Mutating a nanobody against a BapA prefix-like domain

The starting design was a 114-residue nanobody set against a BapA prefix-like domain-containing protein from Acinetobacter indicus.

Target sequence: MPNIAVTSKETQQLLLSADTNTVTLSENSVVKIDTAIEDVASITREGNAAIVNLKNGEKIVIESYFDDPLDSHHIVFDNGEQLYWAEFANAAGEILPTIKYHFIETIRVC

Starting nanobody sequence: QVQLQESGGGLVQAGGSLRLSCAASGSLSSSNDVGWYRQAPGKQREFVAISVLEFRMYAGSVKGRFTISRDNAKNTVYLQMNSLEPEDTAVYYCNVRRGYTEYWGQGTQVTVSA

Predicted complex (target, then binder):
Amino acid sequence: MPNIAVTSKETQQLLLSADTNTVTLSENSVVKIDTAIEDVASITREGNAAIVNLKNGEKIVIESYFDDPLDSHHIVFDNGEQLYWAEFANAAGEILPTIKYHFIETIRVC
Amino acid sequence: QVQLQESGGGLVQAGGSLRLSCAASGSLSSSNDVGWYRQAPGKQREFVAISVLEFRMYAGSVKGRFTISRDNAKNTVYLQMNSLEPEDTAVYYCNVRRGYTEYWGQGTQVTVSA
């Protein structure tokens, strides 16, 4: 099971860091998953959950991802060297035909 | 409602720099996603950069050359574009996301000549 870290966008505080395959979101958050993007087969939606389907057949379930239209959650993948943001759904919560991965720079602006 | 107005576009030689600005009509907060997209003639609109929390997210084609920043006191988002290439020629759009709602600017033309 990968490490999953959930950070609140409202408070900037870490809400959860655990080795798990399931998390439930309570507020607008960034979800960082310690998994390489090469290991991700797809990201799908089941009800209001986002499901990260891995190529090895494992699933990571992010409950309540689509529950609140006032939330703009993000999924970020960490391979230990580089972070990637996954663009997988539009603003309406509809899954895109392909996942677009974007590089993340964590340098703070002064 | 949020209204966005881009400025700072123009014609520049390859290797040059431009700084785009996007003025927002409402207050920007740390929980708002602010970003830049671009559309070249005959292509789909593509992601350039987005600011989320302390993260600055970039398309691979612009990483190391472009820098997104924001000044919440001025309600303004910036894109510093360095080492410009002809392939960067496009209309650049500012984007702000507040929950499920997206706001787009009218766009500013950037043209990079060889």

Residues are numbered sequentially along each chain, without an antibody numbering scheme. All structures and outcomes here are a model's predictions, plausible but never checked by measurement.

The binder's CDR2 made most of the contacts. Its Arg56 and Tyr58 paired backbone to backbone with a target strand at Glu105 and Phe103, while Val52, Leu53, Phe55 and Met57 covered a surface including target Val30, His74, Trp85 and Ile104. In CDR1, Asp33 formed a salt bridge with target Lys9, and CDR3 reached the target loop from Pro69 to Ser72. Each round mutated the best design so far, called the parent.

Round 1. Carrying Asp33Gln/Tyr100Ile, the binder was predicted to interact far more weakly than the parent. Asp33 had engaged target Lys9 and His74, and Tyr100 had held target Pro69 by packing and a backbone hydrogen bond. The variant could not be placed reliably. Losing the charge opposite Lys9 may have mattered, but the two mutations could not be separated.

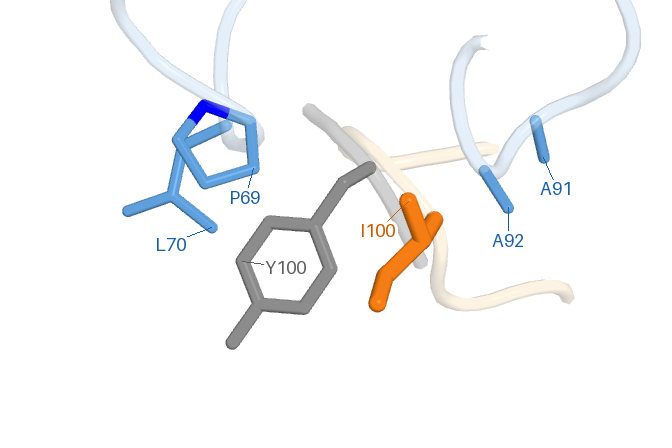
Tyr100Ile near target Pro69, Leu70, Ala91 and Ala92, with the old side chain gray, the new one orange and target residues blue. The close-ups each come from a single predicted structure, whose polar contacts are dashed; the text goes by what most predictions agree on, which may be fewer bonds.

Round 2. Predicted affinity after Ser30Asp stood above the parent's, and the mutation was kept. Serine had grazed target Lys9 and Gln12, and aspartate grazed only Gln12. Binder Met57 gained contact with target His74, while Asp33 lost its hydrogen bond there and Tyr100 let go of target Pro69. These mixed changes did not clearly explain the gain.

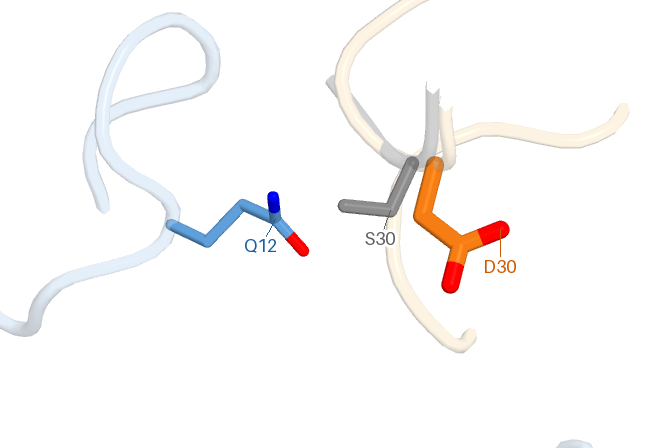
Ser30Asp beside target Gln12, with the old binder laid onto the new pose.

Round 3. The CDR2 mutation Glu54Leu was predicted to weaken binding greatly. Glu54 had made a backbone hydrogen bond to target Ile107, and the variant had no dependable pose. Leucine retains the same backbone groups, so that bond alone did not explain the loss; the site may prefer a polar or acidic residue.

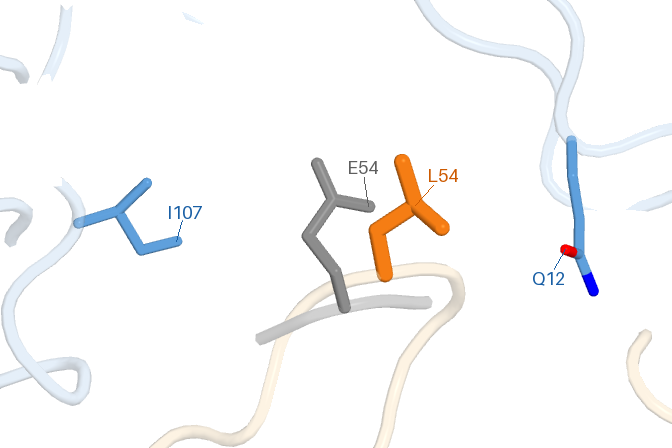
Glu54Leu with target Gln12 and Ile107.

Round 4. With Val52Ile, the modelled interaction was far weaker than the parent's. Valine had nestled against target Lys9 and His74, whereas the isoleucine variant found no convincing placement. Such a penalty for one added carbon suggested a space with little room to spare.

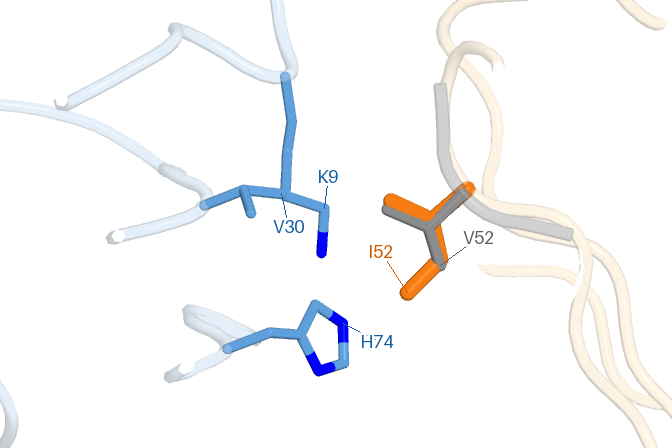
Val52Ile among target Lys9, Val30 and His74.

Round 5. Computed affinity after Arg56Ile/Tyr58Asn fell far below the parent's. The original binder residues had paired with the backbone of target Glu105 and Phe103, and lain against Glu105 and Ile107. No trustworthy pose remained. The shorter side chains may have supported the strand pairing less well, though neither was tried alone.

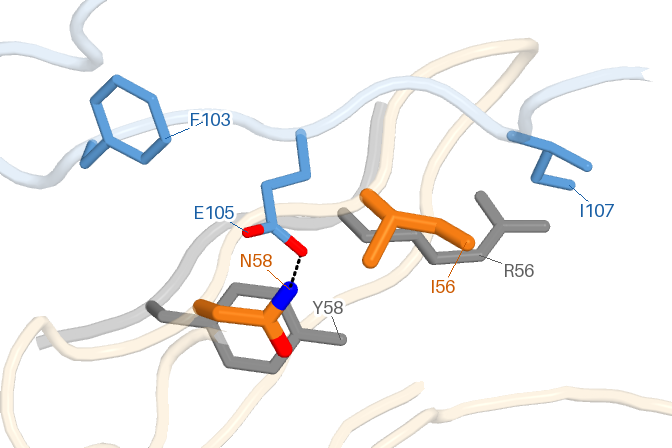
Arg56Ile/Tyr58Asn along target Phe103, Glu105 and Ile107.

Round 6. In CDR3, Tyr100Pro was predicted to strengthen binding, and it joined Asp30 in the parent. Tyrosine had come to rest on target Leu70, while proline sat against target Pro69. Its compact ring may have fitted that loop better, and its restricted backbone may have steadied CDR3.

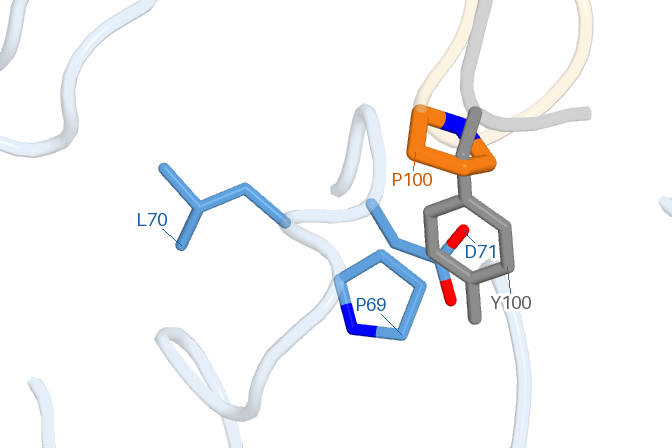
Tyr100Pro near target Pro69, Leu70 and Asp71, with the old binder laid onto the new pose.

Round 7. Carrying Asp30Tyr/Arg56Trp, the binder was expected to hold the target far more weakly than the parent did. Tyr30 made no lasting contact, and Trp56 lay on target Arg108, without Arg56's backbone bond to Glu105 or contact with Ile107. Binder Val52, Glu54 and Pro100 also lost contacts. Disturbed strand pairing was a plausible cause, but either mutation could have contributed.

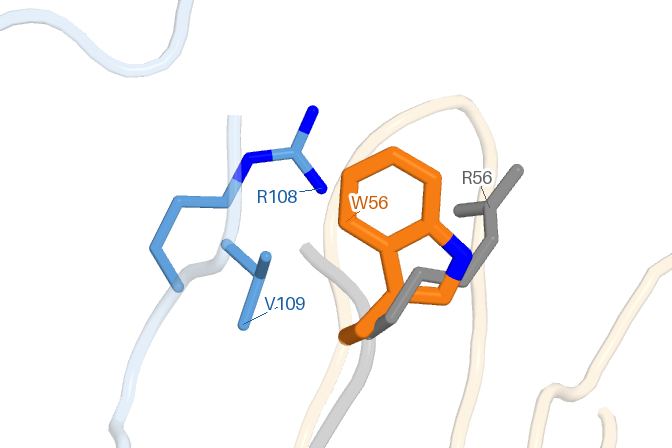
Arg56Trp with target Arg108 and Val109, with the old binder laid onto the new pose.

Round 8. Affinity after Met57Ile was predicted to be far below the parent's. Isoleucine kept methionine's contacts with target Trp85 and Ile104 but exchanged His74 for His102. Binder Leu53 left target Thr7, although Asp33 regained its bond to His74. A flexible, unbranched side chain seemed to fit this patch better.

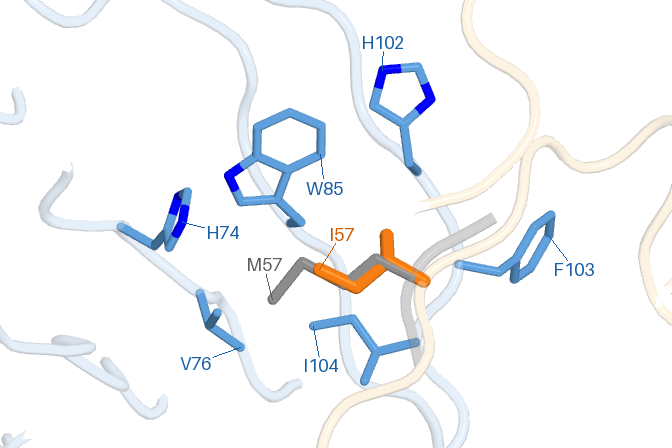
Met57Ile among target His74, Val76, Trp85, His102 and Ile104.

Round 9. Together, Glu54Ser/Met57Trp in CDR2 sharply weakened predicted binding. Ser54 hydrogen-bonded to target Gln12, giving up Thr106 and Ile107, while Trp57 added target Val30, Val76 and Thr106 to methionine's partners. The pose shifted, pulling binder Leu53 off target Thr7 and Val30, and Phe55 off Leu83. The new contacts apparently did not make up for those displaced, though neither mutation could be singled out.

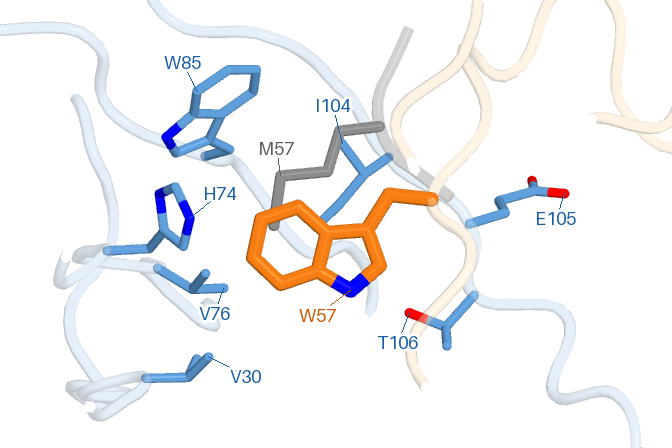
Met57Trp among target Val30, His74, Val76, Trp85, Ile104 and Thr106.

Round 10. With Gly99Gln, the computed interaction was far weaker than the parent's. Glycine had only brushed the target, whereas glutamine pressed against target Leu70 and Asp71 and hydrogen-bonded to their backbone. Binder Pro100, however, lost target Pro69, suggesting that the added side chain disturbed the fit of CDR3.

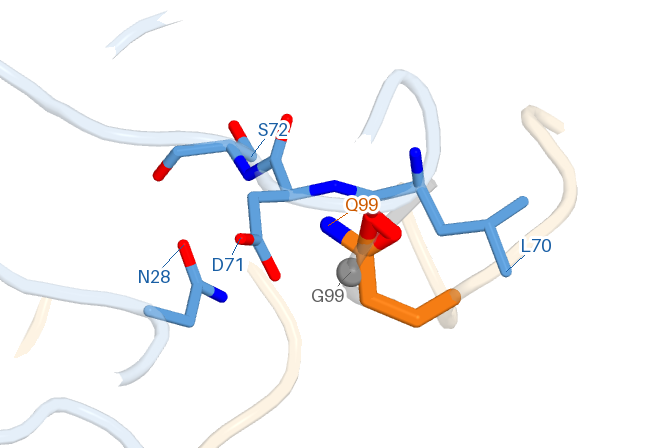
Gly99Gln with target Asn28, Leu70, Asp71 and Ser72.

Round 11. Modelled affinity after Gly99Tyr stood below the parent's. Tyrosine also lay on target Leu70 and Asp71, and hydrogen-bonded to Asp68. Binder Pro100 again lost target Pro69, and Asp33 lost a bond to target Ser72. Tyrosine cost less than the smaller glutamine, so glycine's advantage may have involved backbone freedom as well as size.

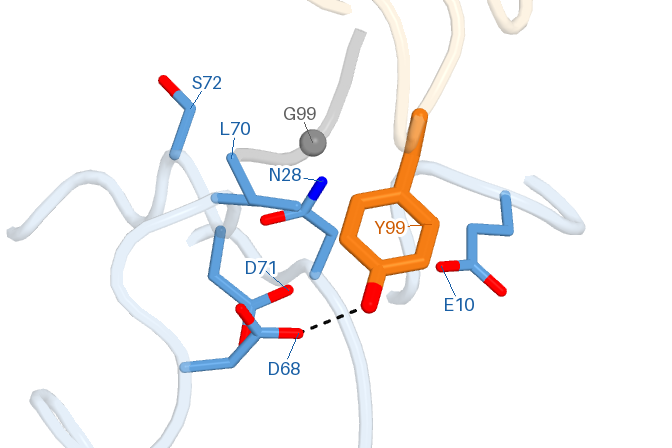
Gly99Tyr near target Asp68, Leu70, Asp71 and Ser72.

Round 12. Ile50Glu/Glu102Gln, spanning CDR2 and CDR3, was predicted to strengthen binding greatly, and both mutations entered the parent. Ile50 had only skimmed target His74 and Trp85, but Glu50 hydrogen-bonded to His74. Binder position 102 went from grazing target Ala91 to no steady contact, and the backbone of Gly99 gained a bond to target Ser72. A carboxylate suits a histidine partner, although removing the charge at 102 could also have helped.

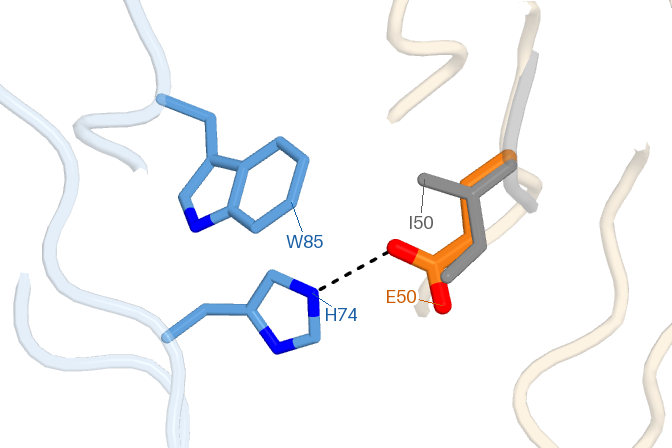
Ile50Glu with target His74 and Trp85.

Round 13. Carrying Arg97Ala, the binder roughly matched the parent in predicted affinity, and the parent was retained. Arginine had leaned on target Ser72, which alanine hardly reached. That contact appeared to contribute little.

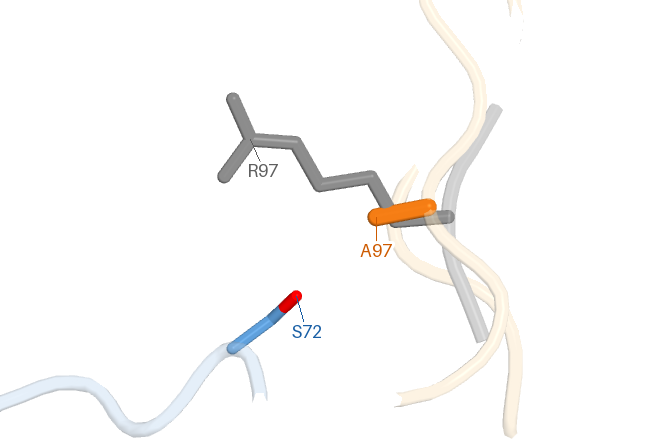
Arg97Ala beside target Ser72.

Round 14. Expected affinity after Glu50Asp/Met57Trp lay far below the parent's. Both original residues had contacted target His74, with Met57 also covering Trp85 and Ile104, and the variant's pose was too uncertain to interpret. Aspartate may have been too short to reach His74, or tryptophan too bulky for the site.

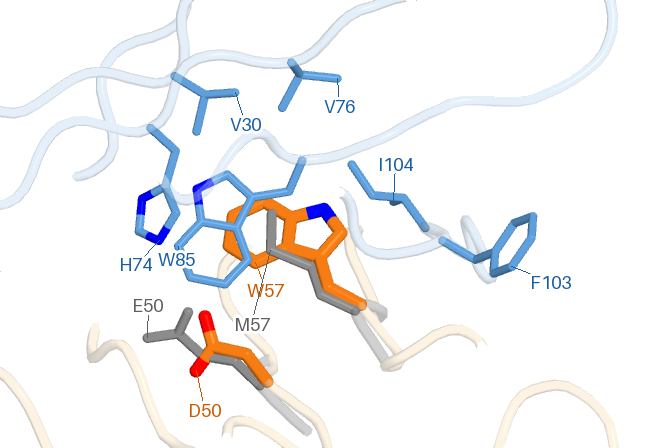
Glu50Asp/Met57Trp near target Val30, His74, Trp85 and Ile104.

Round 15. The CDR1 mutation Asp33Pro was predicted to weaken binding severely. It removed the salt bridge to target Lys9, and no reliable pose emerged. As in round 1, the result was consistent with a need for negative charge here, though proline could also have distorted the backbone.

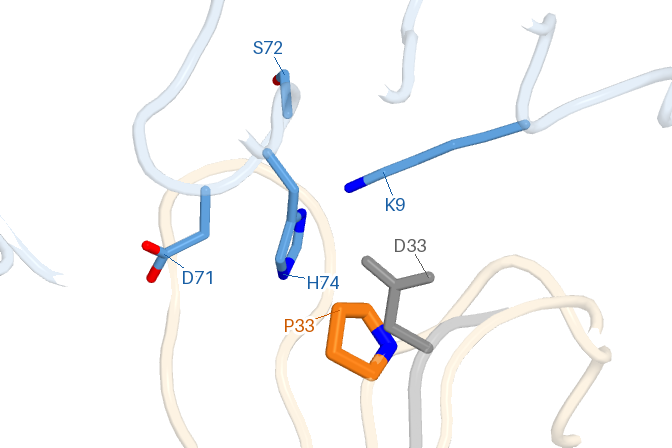
Asp33Pro with target Lys9, Asp71, Ser72 and His74.

Round 16. With Ser31Pro/Leu53Gly, the modelled interaction was far weaker than the parent's. Pro31 settled against target Glu10, which serine had just brushed. Leu53 had bridged target Thr7, Lys9, Gln12 and Val30, whereas glycine merely grazed Gln12. Emptying that space seemed the likelier cause, but the mutations were not separated.

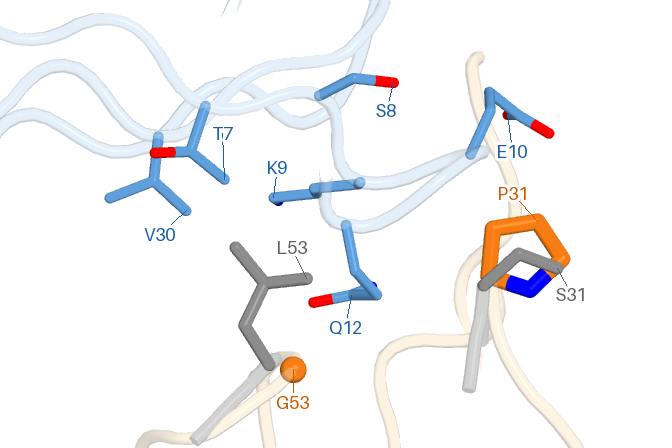
Ser31Pro/Leu53Gly near target Thr7, Lys9, Glu10, Gln12 and Val30.

Round 17. Predicted affinity after Pro100Tyr stood far below the parent's. The restored tyrosine lay on target Asp68 and Leu70 instead of Pro69. Binder Gly99 lost its bond to target Ser72, and Asp30 lost target Gln12. This reversal of round 6 supported the preference for proline in a second sequence background.

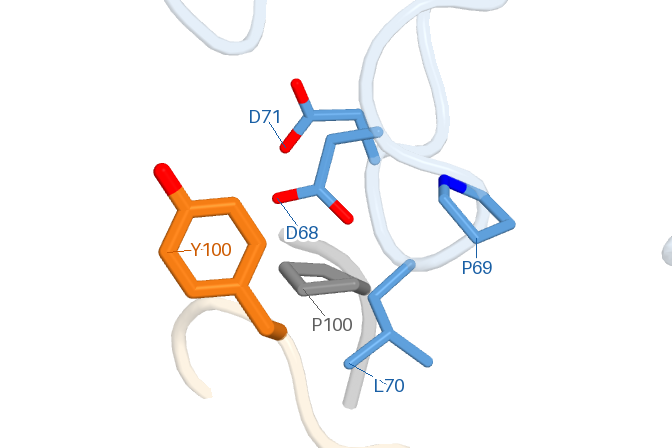
Pro100Tyr with target Asp68, Pro69, Leu70 and Asp71.

The best design was the one from round 12, carrying Ser30Asp/Ile50Glu/Tyr100Pro/Glu102Gln. It had a confidently modelled interface and was predicted to bind far better than the starting nanobody.

Final sequence: QVQLQESGGGLVQAGGSLRLSCAASGSLSDSNDVGWYRQAPGKQREFVAESVLEFRMYAGSVKGRFTISRDNAKNTVYLQMNSLEPEDTAVYYCNVRRGPTQYWGQGTQVTVSA

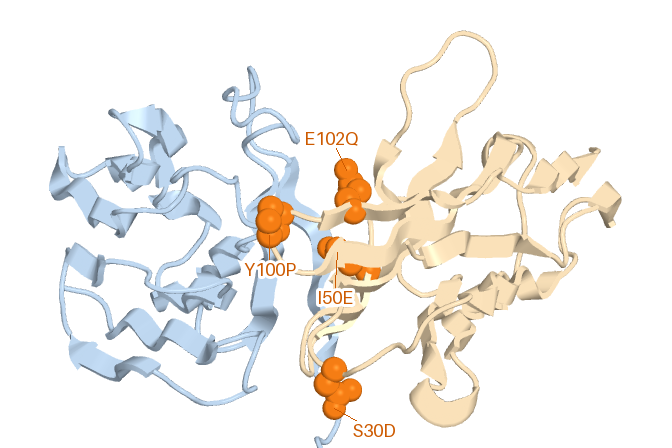
The whole final complex, with the target pale blue, the binder pale orange and side chains that differ from the start as orange spheres.

For this target, the predictions favored a CDR2 paired with the strand running from target Phe103 to Ile107, keeping binder Glu54, Arg56 and Tyr58. Beside it they favored closely fitted hydrophobic side chains: a small valine at 52, leucine at 53 and a flexible methionine at 57. Binder Phe47 and Phe55 added aromatic packing but were never varied.

The favored polar partners were acidic, with Asp33 facing target Lys9 and Glu50 facing target His74, although Glu50 was only introduced alongside Gln102. Aspartate was also preferred to serine at binder position 30. Against the target loop from Pro69 to Ser72, the model preferred Gly99 followed by Pro100, while Arg97 appeared dispensable.

The predictions argued against extra bulk at binder position 52, isoleucine at 57, leucine at 54, large side chains at 99 and giving up the acid at 33. New contacts generally did not pay when they came at the expense of the existing fit.